# A helical minibinder against a Clostridium recombinase domain

A phenylalanine on a target helix marks this site, with methionines and isoleucines nearby and acidic side chains along the same stretch. The target is the resolvase/invertase-type recombinase catalytic domain-containing protein from Clostridium, and the binder is a 73-residue, two-helix miniprotein. All structures and binding effects described here come from computation, not experiment.

Target sequence: MNIGYIRVSIVEQNESKQVEVLKKYNMDKVFTEKISAKNADRPELKAMIKFAREGDTIYVYSLDRLAKSTKDLLNIVKELQLKGIHLVSYKENMDTSTDIGKLMITMIDAIAEFERINLLERQKEGMAK

Starting binder: MEEEIEKLRKKLRSVIRIARRLMKSLFEKIANGPNDLDKFKKEFKEIEILRNYARKLLRKIEKLEEELKKENQ

At the start, the binder's first helix lies along target residues M104 to K124, and its second runs from D99 to I117. Each variant is built on and compared with the template, meaning the best design so far.

## R to I at position 51, A to F at position 54

Assuming the binder acquires both swaps, the complex is predicted to be far less stable. In the template, R51 forms salt bridges with target D109 and E113 and rests against A110 and F114, while A54 only grazes F114. The variant has no reliable pose. Lost charge pairing or added bulk could be responsible, and the template stays.

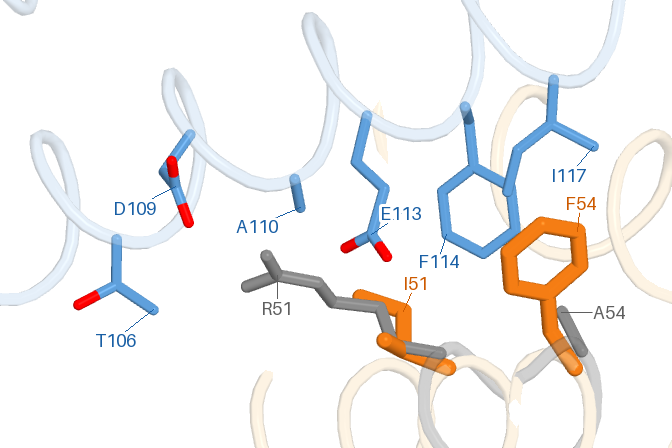
R to I at 51 and A to F at 54, laid onto the earlier pose near D109, E113 and F114, with old side chains gray, new ones orange and target residues blue. Each close-up shows one of several predicted models, with close polar atoms joined by dashes; the text goes by what most predictions agree on, which may be fewer bonds.

## L to M at position 50

On the matter of L to M at position 50, predicted binding improves. Both side chains sit on the second helix and barely reach target F114, so the contacts do not explain the gain. This variant becomes the template.

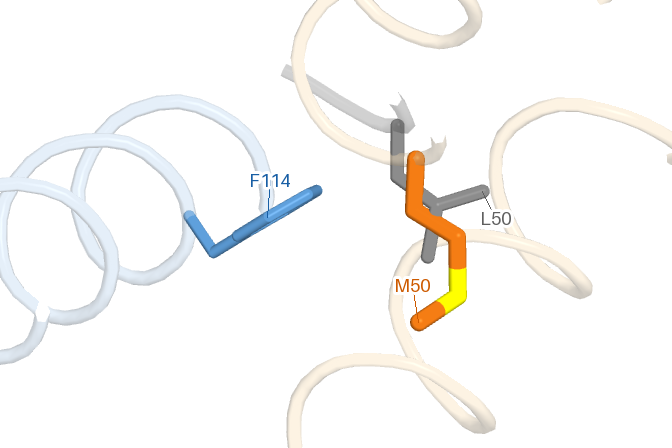
L to M at position 50, beside target F114.

## M to Q at position 23, R to Y at position 55

Our model suggests that these swaps greatly hinder recognition of the target. Binder M23 lies against target A110, I111 and F114, and R55 pairs with E113. The variant puts a polar amide into a hydrophobic contact and removes a positive charge, and no dependable pose emerges. This pairing cannot separate the two effects, and neither swap is kept.

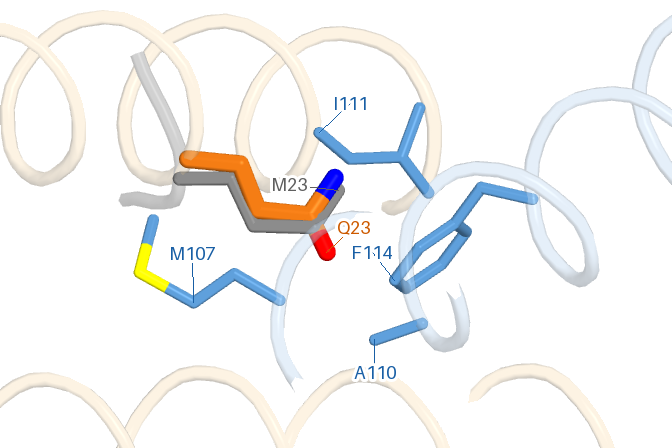
M to Q at position 23, with target M107, A110, I111 and F114.

## I to M at position 16, A to Y at position 31

With these swaps in place, predicted binding is much weaker than for the template. M16 meets the same target residues as I16: F114, I117 and N118. At the end of the first helix, A31 touches target E92, whereas Y31 reaches L63 and D64 and hydrogen-bonds to the D64 backbone. Binder R13 loses target E125, and F27 loses E92. The tyrosine may disturb how the helix sits, but neither swap is isolated. Both are dropped.

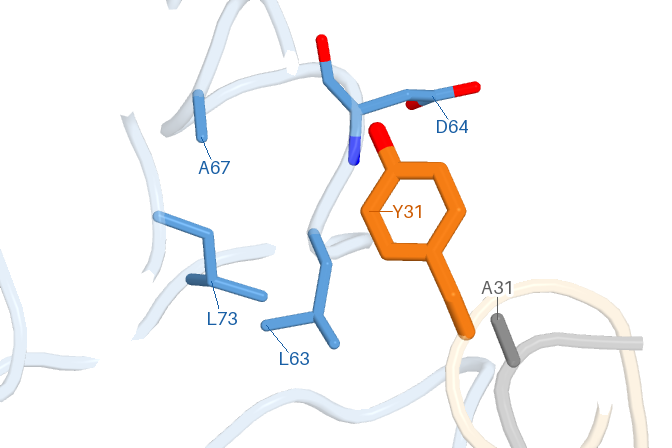
A to Y at position 31 near target L63 and D64, with the old binder laid onto the new pose.

## F to W at position 44

F to W at position 44 is predicted to weaken binding. On the second helix, F44 contacts target I100, L103 and M107. Tryptophan gives up I100 and adds T106 and A110, while binder I30 gains M107 and F27 loses E92. The larger ring probably fits less comfortably despite its reach, and the template keeps F44.

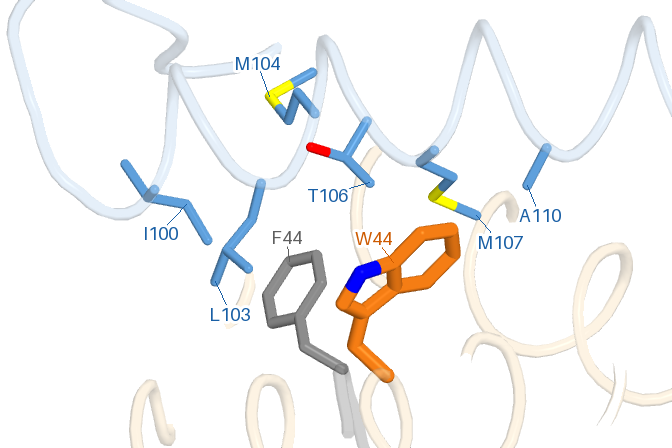
F to W at position 44, with target I100, L103, T106, M107 and A110.

## M to Q at position 23

This variant looks like a worse binder than the template in the prediction. Glutamine still touches target I111 and F114 but loses A110, and binder F27 loses E92. Although similar to methionine in length, glutamine has an amide that is costly to bury, which likely suits this nonpolar patch poorly. M23 stays.

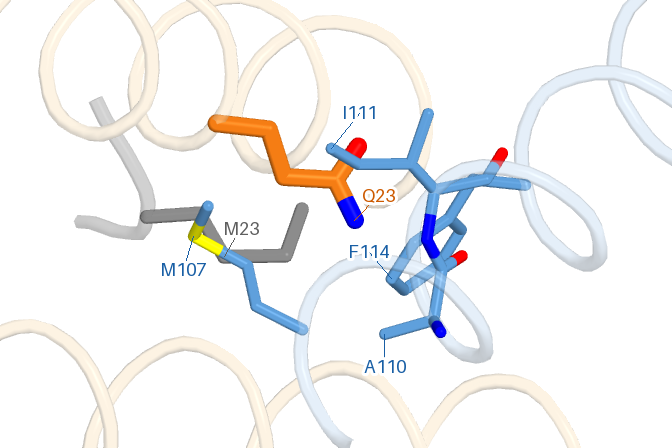
M to Q at position 23, facing target A110, I111 and F114.

## R to N at position 20

Assuming the binder acquires R to N at position 20, the complex is expected to be more stable. R20, on the first helix, rests against target N118, while the shorter asparagine just brushes F114. In the starting design R20 lies near target R122, so relief of like-charge repulsion is a possible explanation. N20 joins M50 in the template.

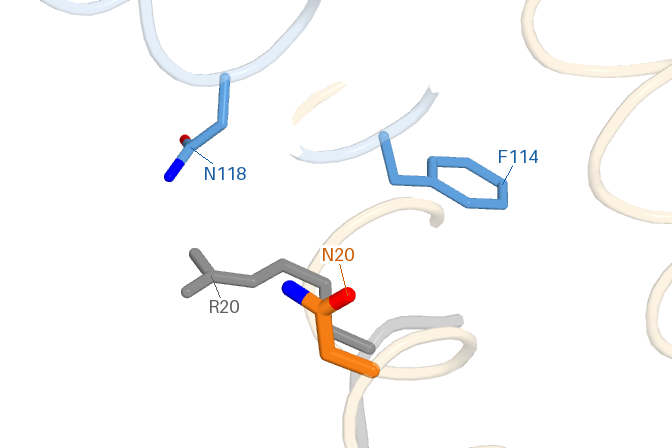
R to N at position 20, near target F114 and N118.

## D to L at position 36

On the matter of D to L at position 36, predicted binding suffers badly. Neither residue makes lasting contact with the target from this loop. Elsewhere, binder I30 loses target I100, F44 loses M104 and I47 loses M107. Aspartate often caps the start of a helix, so leucine may unsettle the turn into the second one. The swap is discarded.

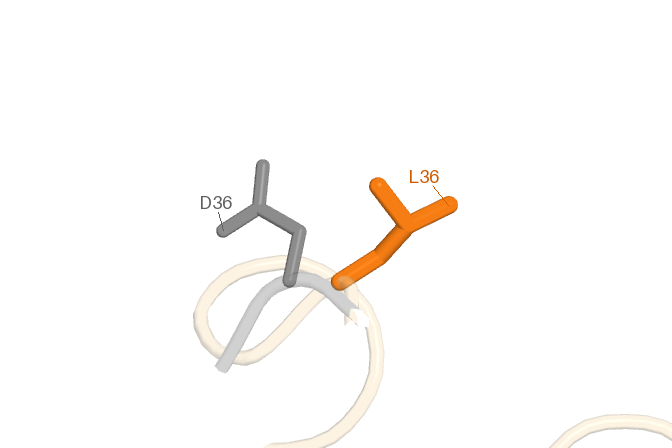
D to L at position 36, with the old binder laid onto the new pose and no target residue close enough to draw.

## M to Q at position 23, R to Q at position 51

Our model suggests that this pair strongly hinders recognition. Q23 hydrogen-bonds to the backbone of target M107 and touches M107 and I111, but lacks methionine's contacts with A110 and F114. Q51 retains only F114, without arginine's salt bridges to D109 and E113. Binder L12 and A19 also lose contacts, and I30 loses its backbone hydrogen bond to target N93. The new hydrogen bond apparently cannot offset all this, and the template stands.

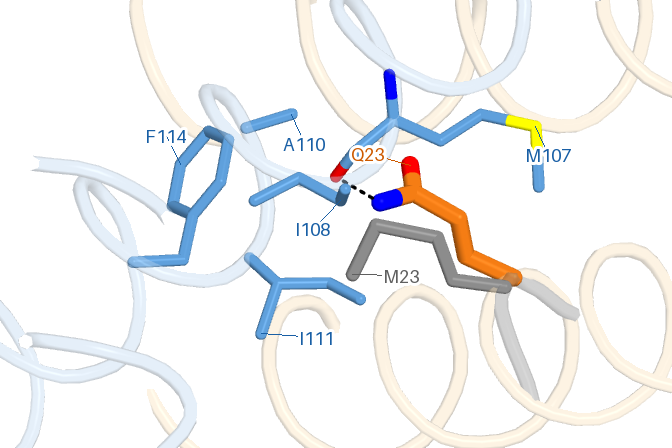
M to Q at position 23, among target M107, A110, I111 and F114.

## R to Y at position 55

With tyrosine at position 55, computed binding is far weaker than for the template. R55 forms a salt bridge from the second helix to target E113, which a neutral ring cannot reproduce. The variant yields no trustworthy pose, so the importance of that charge pair is an inference. R55 is retained.

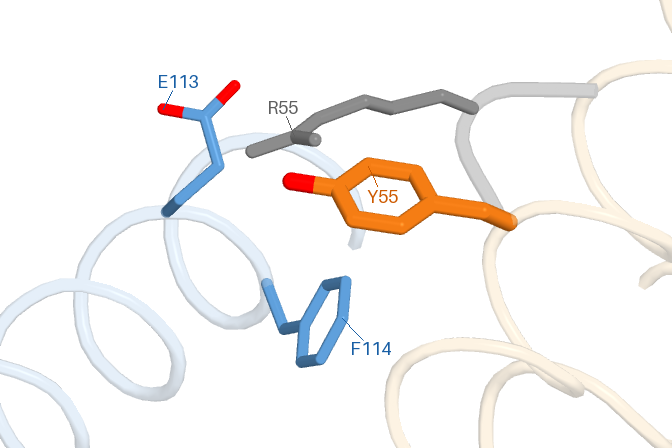
R to Y at position 55, near target E113 and F114.

## R to Y at position 9, F to M at position 44

Together, these swaps improve predicted binding. R9 pairs with target E121 but also lies against the like-charged K124. Y9 simply rests on E121, which binder R13 now packs against too. M44 keeps target L103 and M107 and trades M104 for T106, while binder L12, L37 and I47 each give up some contact. Less repulsion at position 9 or a more adaptable side chain at 44 could explain the gain. Neither swap is isolated, and both enter the template.

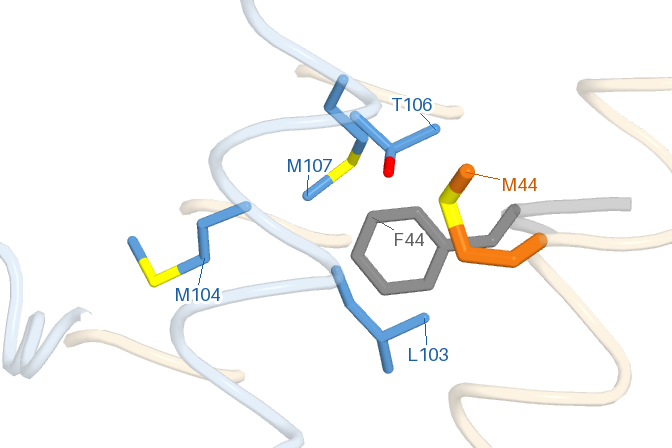
F to M at position 44, with target L103, M104, T106 and M107.

## M to W at position 44

This variant looks like a much worse binder than the template in the model. Tryptophan touches the same target residues as methionine: L103, T106 and M107. However, binder F27 moves from target I111 to I108, and I30 loses both I100 and its hydrogen bond to N93. As with the earlier tryptophan, bulk here seems to disturb the neighbouring helix's contacts. M44 stays.

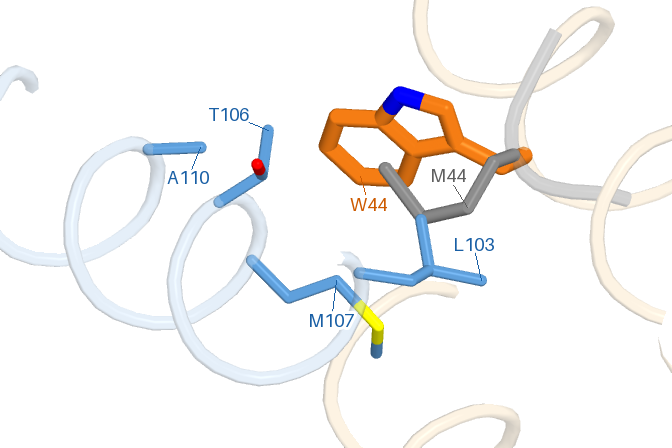
M to W at position 44, against target L103, T106 and M107.

## F to L at position 27

Assuming the binder acquires F to L at position 27, the modelled complex is far less stable. F27 spans target M104, M107 and I111, whereas leucine keeps only M107 and picks up L74. Nearby, binder I30 loses N93 and I100, and A31 loses E92, although K41 gains a salt bridge to target D99. The broad ring probably seats this end of the first helix, and it is kept.

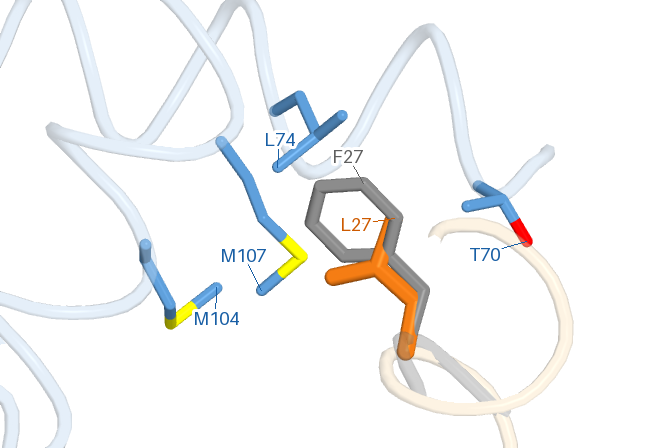
F to L at position 27 near target L74, M104 and M107, with the old binder laid onto the new pose.

## R to Y at position 51

On the matter of R to Y at position 51, computed binding suffers greatly. R51 bridges target D109 and E113 and hydrogen-bonds to the D109 backbone. Tyrosine instead lies against M107, A110 and F114, and the pose shifts, with binder A19 and M23 both losing F114. Aromatic packing appears to be a poor substitute for the charge pairs, so R51 remains.

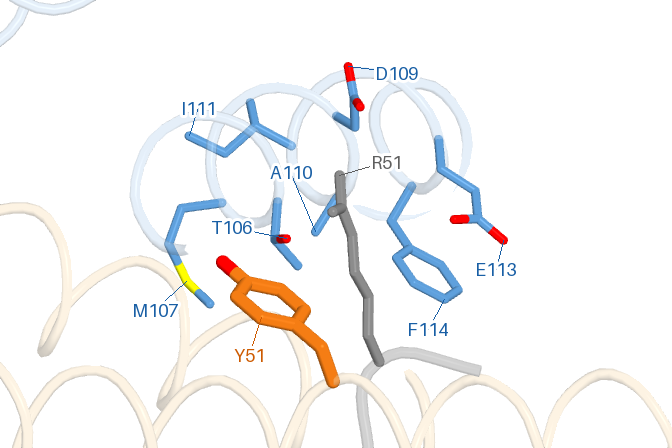
R to Y at position 51, with target M107, D109, A110, E113 and F114.

## R to Q at position 51

Our model suggests that R to Q at position 51 severely hinders recognition. Glutamine preserves contact with target A110 and F114 but loses D109 and E113. Binder M23 also loses M107, and I30 loses I100. Polarity alone seems insufficient, since every replacement tried here lacks arginine's charge and fares poorly. The template is unchanged.

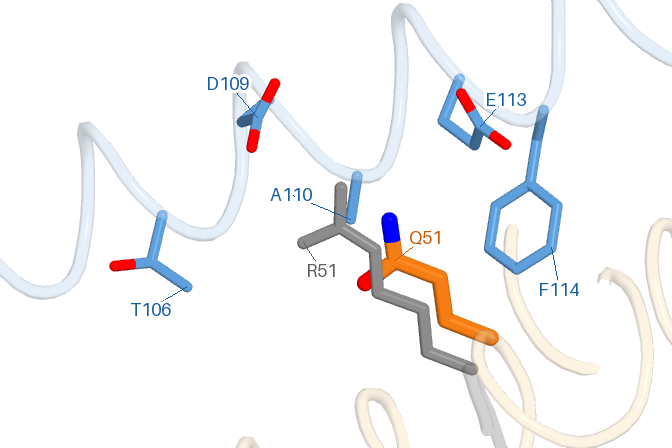
R to Q at position 51, near target D109, A110, E113 and F114.

## R to Y at position 55

With Y55 in the current template, predicted binding is again much weaker. This time there is a pose, in which tyrosine hydrogen-bonds to target E113 and lies against E113 and I117. Binder Y9 and L12 gain contacts, but M23 loses M107, I30 loses I100 and R51 no longer packs against D109. A neutral hydrogen bond apparently cannot stand in for the salt bridge, and R55 stays.

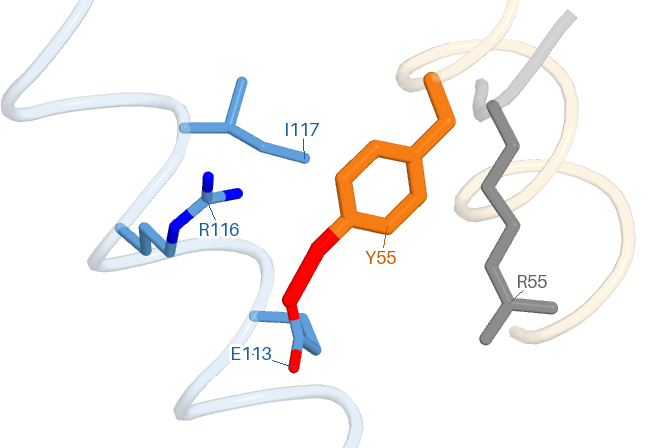
R to Y at position 55, with target E113, R116 and I117.

## What the target wants from a binder

The best design carries Y9, N20, M44 and M50. It is predicted to bind far better than the starting binder, with a confidently modelled interface.

Final binder: MEEEIEKLYKKLRSVIRIANRLMKSLFEKIANGPNDLDKFKKEMKEIEIMRNYARKLLRKIEKLEEELKKENQ

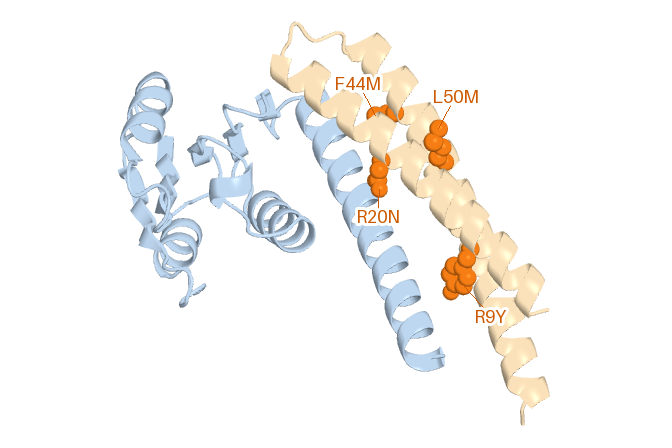
The final complex, with the target pale blue, the binder pale orange and side chains that differ from the start as orange spheres.

The predictions favor a hydrophobic strip over target I100 to I117. Binder position 23 suits a nonpolar methionine against M107, A110, I111 and F114, and position 27 a broad aromatic ring over M104, M107 and I111. L12, I16, A19, L26, I30, L37, F40 and L58 complete the strip. Position 44 accommodates phenylalanine or methionine.

Along the acidic edge, the predictions favor arginine at binder positions 51 and 55, facing target D109 and E113. Further salt bridges join binder R13 to target E121 and binder E65 to target K124. Neutral residues at 9 and 20, near the target's basic side chains, appear in the improved designs, though Y9 is only tested alongside M44. Methionine at 50 is favored for reasons the contacts leave open.

The models argue against removing the charge at 51 or 55, burying an amide at 23, shrinking F27 to leucine, placing tryptophan at 44 or replacing the loop's D36 with leucine.